The surface this nanobody covered on its target, a GIY-YIG domain-containing protein, comprised an exposed strand, the helices beside it and a short loop leading into a tryptophan. All structures here were modelled, so every effect on binding is a prediction rather than a measurement.

Target: MTAAVYMLRCADGSYYVGSTSAEDRERRLLEHQSGAYRGYTYSRRPVELVWSEEFDRLTDAYAAEHQIKGWSRAKKEALIRGDWAAIRELAKRR

Starting nanobody: QVQLVETGGGLVQPGGSLRLSCTASGFTFEYSPMNWVRQAPGKGLEWLSSITASGDYTLYADSVKGRFTISRDNAKNTLYLQMNSLQPDDTAVYFCAKIYIIFFGNGGLYWGQGTQVTVSS

Computed backbone of the complex, before any changes:
């Protein structure tokens, strides 16, 4: 079962990071958009999927999700841009 | 498995142009930002350009700004680099690259086998 971590840009400019099975990712996006999920994104719709990555194991996806959630806005935006020099700096910083 | 295959390299004269292509498989290309990097003989890897997943934002290294244009076609899972005004210093193996995140806080780069670009008079 392949897992996915995804990042949504919300209407207020904030970012939401979540994980799901890769097969469910598009359905989860529809749940966020439609308001079926009453969490963080509900009051911040519409949302846009701006980045996602697949993992072979769910535990790897959870680890990546946890780390990315803790990133600053600048670091999240570097990931979205594909700015690998900035991403290497993230690996150095605690 | 992530696979990235670069094509379009070759021998050109100074001032010439080439268009590189990169076909991607093993991941959802349309949700992934992509990069072009190069490696000249005896040198390290040099970042050239990045593009967002949708293609709506691009970045360039100063050394190629104004001469190279990154683009993508998500329907074809293909990344492009249009290279104009090529100079001998542009001689290198060119790679498309995908950032990946690993659990433990490290990031890395997938890249393909590369395509050789040689600029010589």
């Amino acid at each position: 079962m392949t897992a996915a971590v995804y990042m949504l840009r919300c209407a207020d400019g904030s970012y939401y990071v979540g994980s799901t099975s890769a097969e469910d990712r598009e359905r989860r996006l529809l749940e966020h958009q439609s308001g079926a999920y009453r969490g963080y994104t509900y009051s911040r719709r519409p949302v846009e999927l701006v980045w996602s990555e697949e993992f072979d194991r769910l535990t790897d996806a959870y680890a990546a999700e946890h780390q990315i959630k803790g990133w600053s806005r600048a670091k999240k935006e570097a990931l979205i841009r594909g700015d690998w020099a900035a991403i290497r700096e993230l690996a150095k910083r605690r | 498995q992530v696979q990235l295959v670069e094509t379009g390299g070759g021998l050109v004269q100074p001032g010439g142009s080439l268009r590189l292509s990169c076909t991607a498989s093993g991941f959802t290309f349309e949700y992934s930002p992509m990069n072009w990097v190069r490696q000249a003989p005896g040198k390290g890897l040099e970042w050239l350009s990045s593009i967002t997943a949708s293609g709506d934002y691009t970045l360039y290294a100063d050394s190629v700004k104004g001469r190279f244009t990154i683009s993508r076609d998500n329907a074809k899972n293909t990344l492009y680099l249009q290279m104009n005004s090529l100079q001998p210093d542009d001689t290198a193996v060119y790679f498309c690259a995908k950032i990946y995140i690993i659990f433990f806080g490290n990031g890395g780069l997938y890249w393909g086998q590369g395509t050789q670009v040689t600029v010589s008079s």

Residues are numbered sequentially along each chain, without an antibody scheme. Each mutant was made from, and compared with, the best design so far, called the reference.

## I99G

I99G in the binder was expected to lower affinity sharply. Ile99, in CDR3, had rested against the target's Gly82, Trp84 and Ile87. The mutant gave no reliable pose, but glycine presumably left that hydrophobic patch uncovered and loosened the binder's loop.

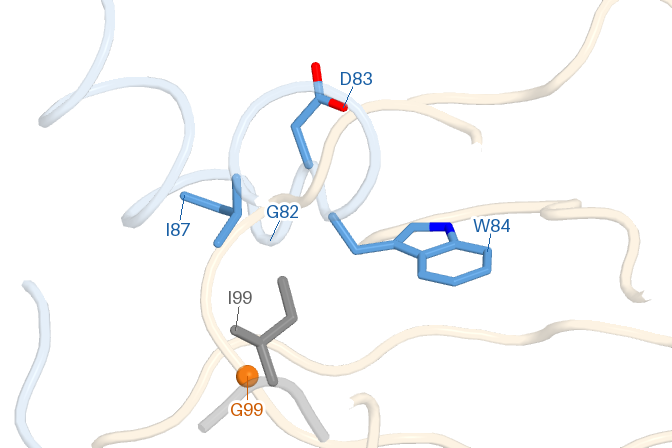
I99G laid onto the reference pose, with the old side chain gray, the new residue orange and target Gly82, Trp84 and Ile87 blue. The close-ups each come from a single predicted structure, whose polar contacts are dashed; some don't hold up in repeat predictions, and the text doesn't count them.

## I99N

Predicted binding after I99N was far worse than that of the reference, again without a dependable pose. Asparagine is close to isoleucine in size but polar, which suggested that the patch around target Trp84 needed nonpolar surface as well as bulk.

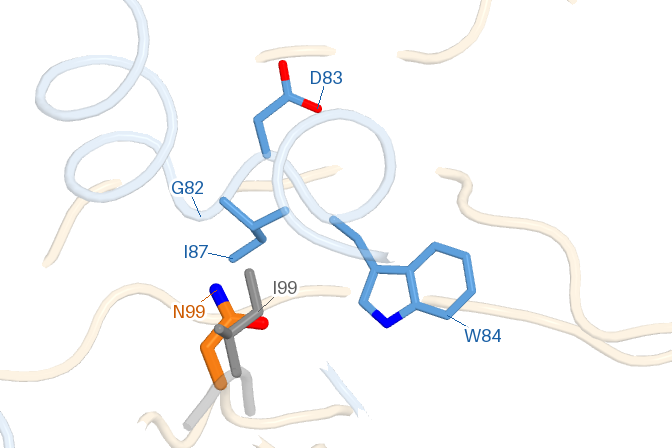
I99N beside target Gly82, Asp83, Trp84 and Ile87.

## L109G

Modelled engagement of the target by the L109G mutant waned severely. Leu109, late in CDR3, had also leaned on target Trp84. No convincing complex emerged, and the likely cost was the loss of an aliphatic partner for the indole ring.

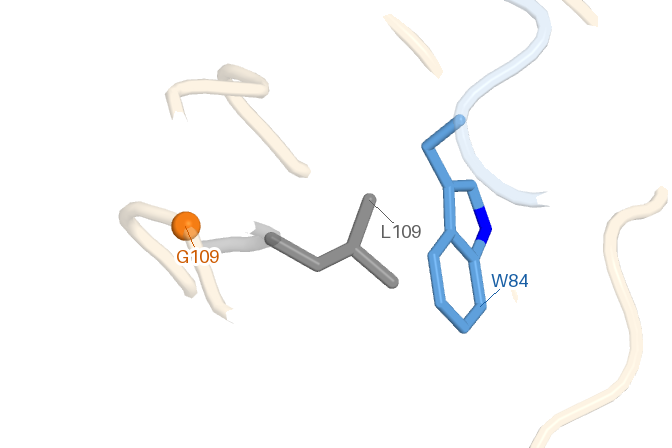
L109G beside target Trp84.

## Y31F

Y31F was expected to reduce affinity greatly. In CDR1, Tyr31 had lain against target Arg25, Leu49 and Ser52, paired its backbone with that of Ser52 and hydrogen-bonded to Glu26. Phenylalanine lacks only the hydroxyl, which implicated the bond to target Glu26, although the mutant could not be placed reliably.

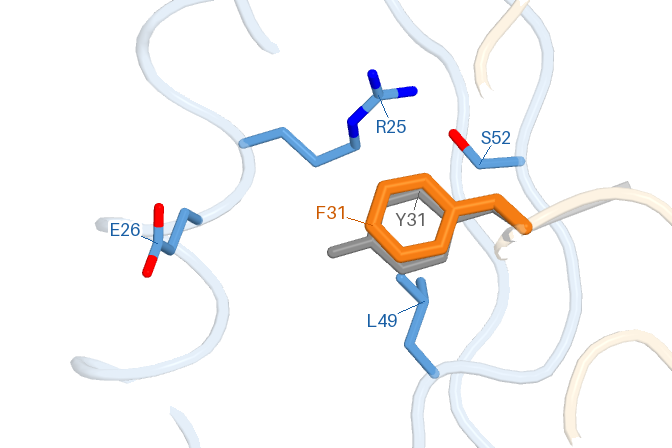
Y31F among target Arg25, Glu26, Leu49 and Ser52.

## P33F and N35S

With P33F and N35S together, computed binding fell far below the reference, and the pose was uncertain. In CDR1, Pro33 had nestled against target Trp51, Ile80 and Gly82, while the binder's Asn35 hydrogen-bonded to that glycine's backbone. Phenylalanine may have been too bulky or serine too short; neither was tested alone.

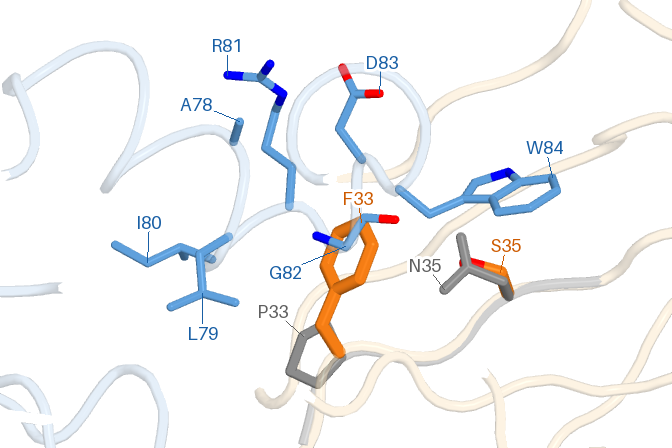
P33F and N35S laid onto the reference pose, beside the target stretch from Ala78 to Trp84.

## Y31K

Predicted engagement by the Y31K mutant dropped steeply, leaving no trustworthy pose. Lysine could in principle pair with target Glu26, but it probably could not replace the ring's flat packing, and it would put positive charge near target Arg25.

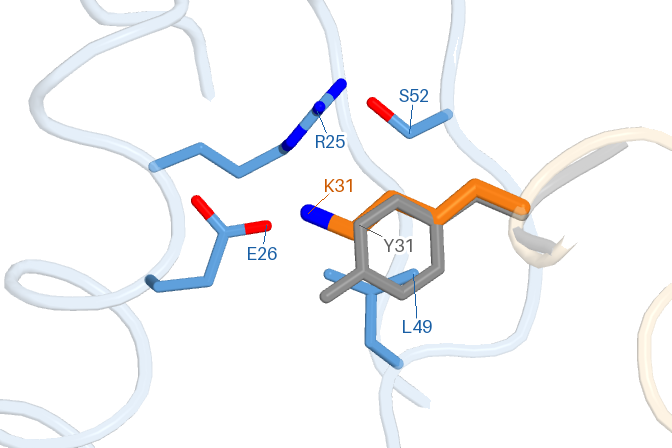
Y31K overlaid on the reference pose, with target Arg25, Glu26, Leu49 and Ser52.

## L109D

L109D was expected to cost a great deal of affinity. No firm pose was obtained, but burying a carboxylate where leucine had met target Trp84 would mean shedding water for little return. Like glycine, aspartate offered the ring little hydrophobic surface.

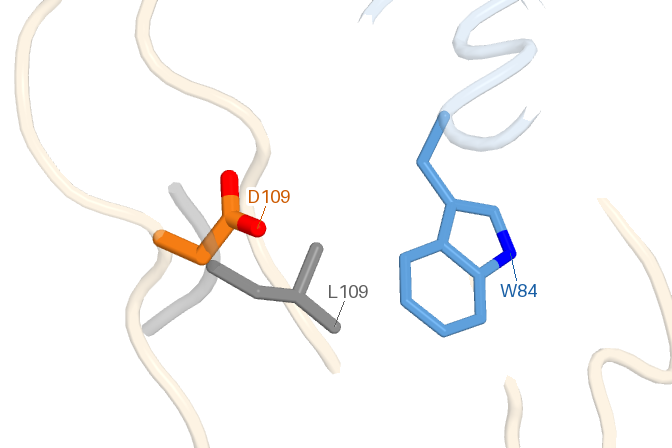
L109D overlaid on the reference pose, next to target Trp84.

## F27N and Y31F

Binding after F27N and Y31F was predicted to be much poorer than the reference's, with no settled pose. Phe27, in CDR1, had only grazed target Glu54. Since Y31F alone had already caused a large drop, this said little about position 27.

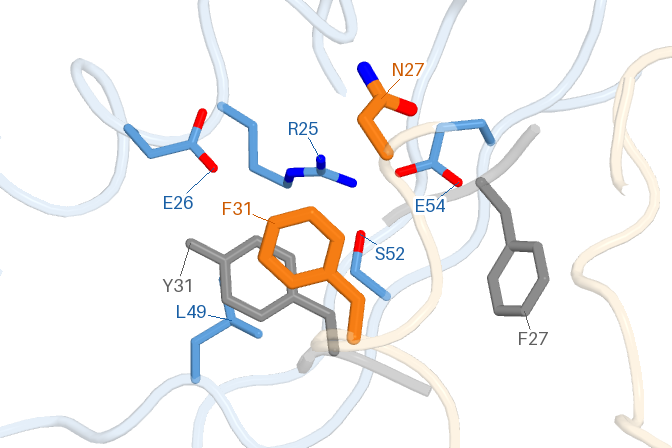
F27N and Y31F laid onto the reference pose, with target Arg25, Glu26, Ser52 and Glu54.

## I101A and L109A

Modelled engagement with I101A and L109A weakened drastically. Ile101, in CDR3, had reached among target Ile68, Trp71 and Leu79, its backbone bonded to Glu53, while the binder's Leu109 lay on target Trp84. Trimming both plausibly underfilled two hydrophobic sites, but there was no credible pose, and the loss could not be apportioned.

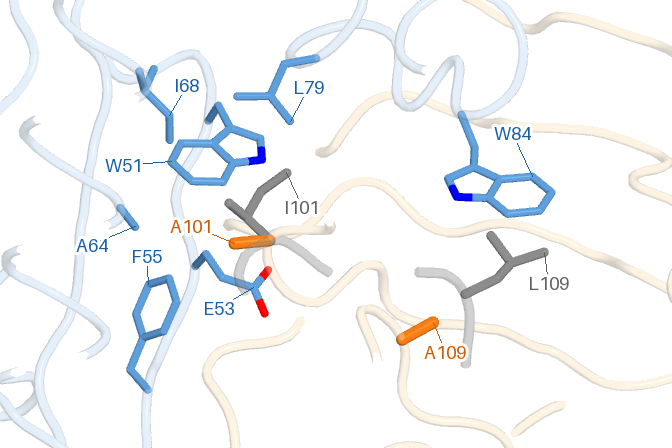
I101A and L109A with target Trp51, Glu53, Ile68, Leu79 and Trp84.

## Y31R

Y31R was expected to lower affinity heavily, and its placement was unresolved. Arginine offers a planar group and hydrogen-bond donors, yet apparently could not reproduce tyrosine's fit against target Leu49 and Glu26. Repulsion from target Arg25 may have contributed.

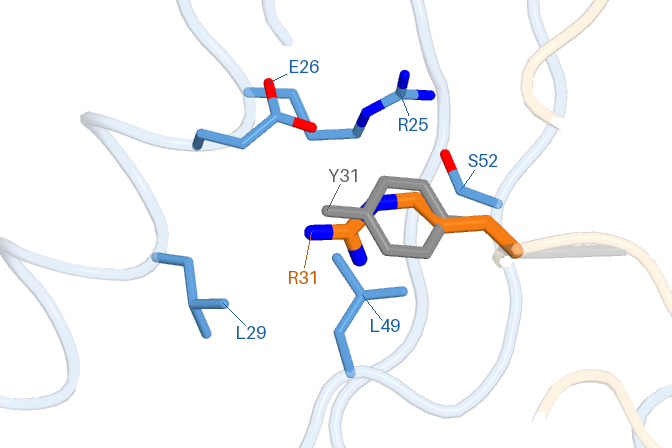
Y31R overlaid on the reference pose, among target Arg25, Glu26, Leu29 and Leu49.

## G107A

Predicted binding after G107A was better than that of the starting design, and this mutant became the reference. Gly107, in CDR3, had brushed target Ile87 and Ala91; alanine lightly touched target Trp84 and Ile87. Elsewhere, the binder's Ile101 gained packing against target Glu53. The methyl's own contacts seemed too slight to explain the gain, so it may have acted by steadying the loop.

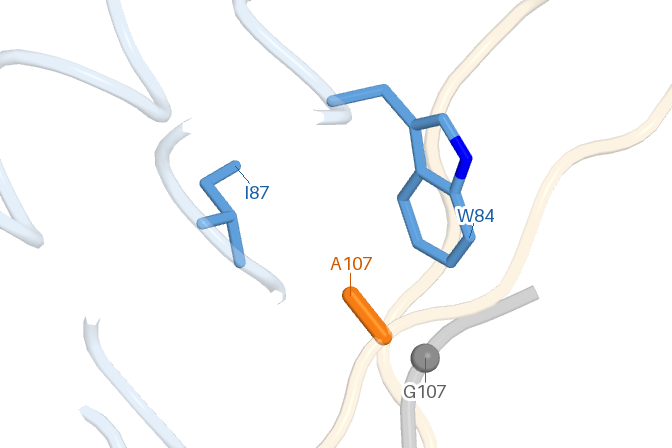
G107A near target Trp84 and Ile87.

## K98S and I101D

Computed engagement by the K98S and I101D mutant waned sharply, with no reliable pose. In the new reference, CDR3's Lys98 only skimmed target Glu53, its salt-bridge partner at the start, whereas the binder's Ile101 sat against target Trp51, Glu53, Ile68 and Trp71. An aspartate in that largely hydrophobic site, beside another acid, seemed the likelier problem, though the mutations were not separated.

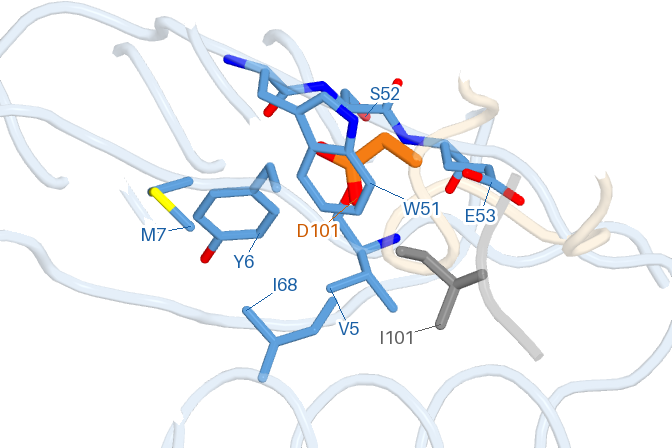
I101D laid onto the reference pose, with target Trp51, Glu53 and Ile68.

## F103H and A107Y

F103H with A107Y, both in CDR3, was expected to lower affinity, though less drastically. Phe103 had lain on target Asp60 and Ala63; histidine kept the Asp60 contact and added a hydrogen bond to it, but lost Ala63. The binder's Tyr107 met target Ile87 and Arg88, bonding to the latter's backbone, and the binder's Leu59 picked up target Asp83. These added contacts did not account for the decline, which might have reflected lost nonpolar packing or loop strain.

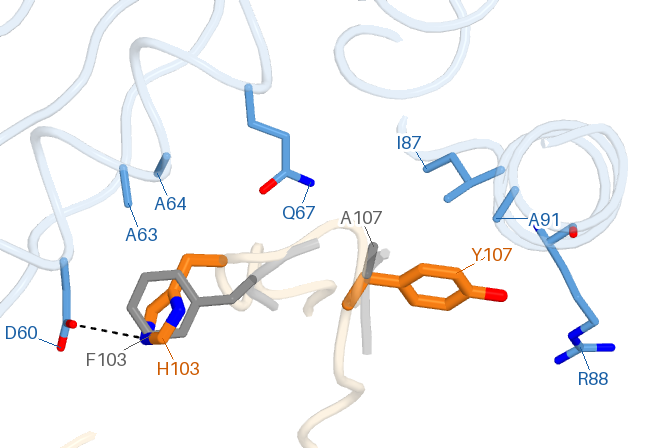
F103H and A107Y with target Asp60, Ala63, Ile87 and Arg88.

## Y57E and G105K

Binding after Y57E and G105K was predicted to surpass the reference, and both were carried forward alongside G107A. Tyr57, in CDR2, had rested on target Arg81, which the glutamate scarcely reached. Gly105, in CDR3, had made a backbone hydrogen bond to target Lys75, while the new lysine made only glancing contact with that residue and target Gln67.

Elsewhere, the binder's Ser50 moved its hydrogen bond from the backbone of target Gly82 to that of Arg81, binder Ile101 lost its hold on target Glu53, and binder Glu30 approached the like-charged target Glu26. These contacts did not explain the gain. Longer-range attraction between the new glutamate and target Arg81 was possible, but neither mutation could be credited alone.

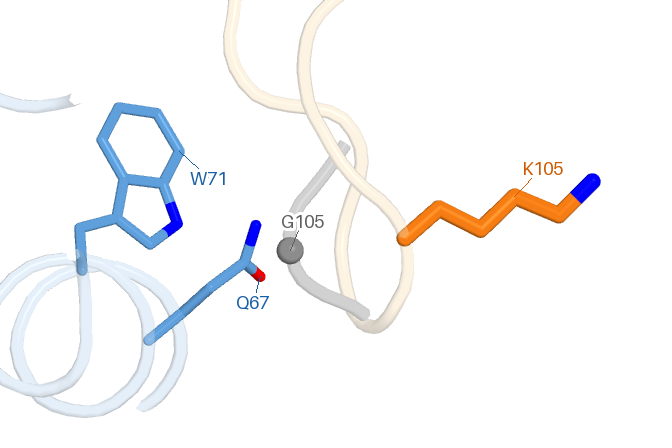
G105K near target Gln67 and Trp71.

## Y31F and L109A

Predicted engagement with Y31F and L109A fell steeply, this time with an interpretable pose. The binder's Phe31 kept the contacts with target Arg25, Leu49 and Ser52, including the backbone pairing, but lost both packing and the hydrogen bond with Glu26. Nearby, binder Thr28 lost its backbone bond to target Glu54.

The binder's Ala109 still met target Trp84, now joined by binder Ala97, and binder Lys98 regained its salt bridge with target Glu53, evidently without compensating. The picture fitted a need for the tyrosine hydroxyl, although the shorter side chain at 109 may have added to the loss.

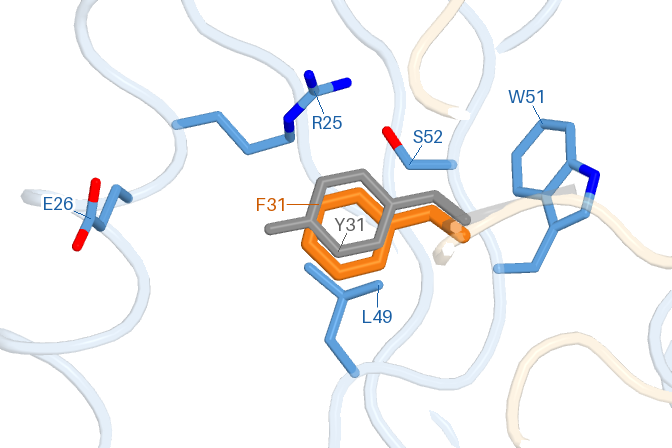
Y31F with target Arg25, Glu26, Leu49, Trp51 and Ser52.

## F103L

F103L was expected to raise affinity, and it was kept. In the reference, CDR3's Phe103 had contacted target Phe55, Asp60, Ala63 and Ala64; leucine gave up Phe55 but held the three helical residues. The binder's Ile101 recovered its packing and backbone bond with target Glu53, and binder Phe104 settled onto target Ala63. A smaller, still hydrophobic side chain probably let the loop seat better.

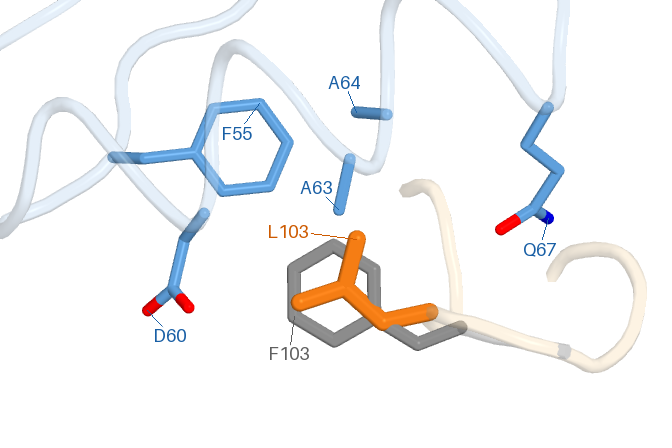
F103L among target Phe55, Asp60, Ala63, Ala64 and Gln67.

## What the target wants from a binder

The best design carried Y57E, F103L, G105K and G107A. It was predicted to bind far better than the start, with a confidently modelled interface.

Final nanobody: QVQLVETGGGLVQPGGSLRLSCTASGFTFEYSPMNWVRQAPGKGLEWLSSITASGDETLYADSVKGRFTISRDNAKNTLYLQMNSLQPDDTAVYFCAKIYIILFKNAGLYWGQGTQVTVSS

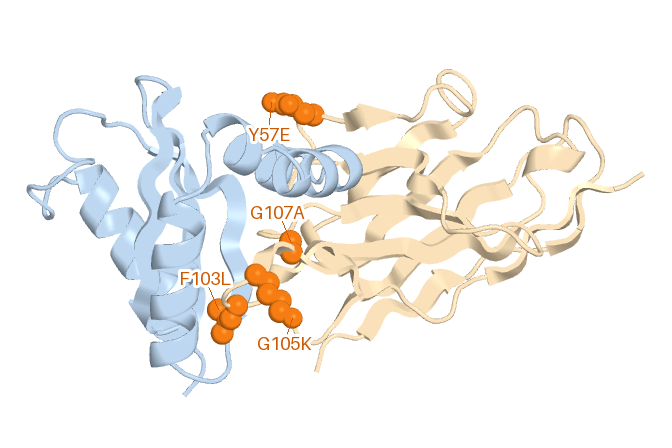
The whole final complex, with the target pale blue, the binder pale orange and the side chains that differ from the start as orange spheres.

The predictions favored tyrosine at binder position 31, with its ring against the target strand and its hydroxyl at target Glu26. They also favored large aliphatic residues in CDR3: Ile99 and Leu109 around target Trp84 and, on the evidence of double mutants only, Ile101 against target Trp51, Ile68 and Trp71. The binder's Pro33 and Asn35, changed only together, were best left in place against the target's Gly82 loop.

Around those anchors, the models preferred leucine over phenylalanine at binder position 103, alanine over glycine at 107, and Glu57 with Lys105 as a pair. They argued against phenylalanine or a positive charge at 31, against shrinking the aliphatic anchors or making them polar, and against assuming that extra hydrogen bonds meant a better fit.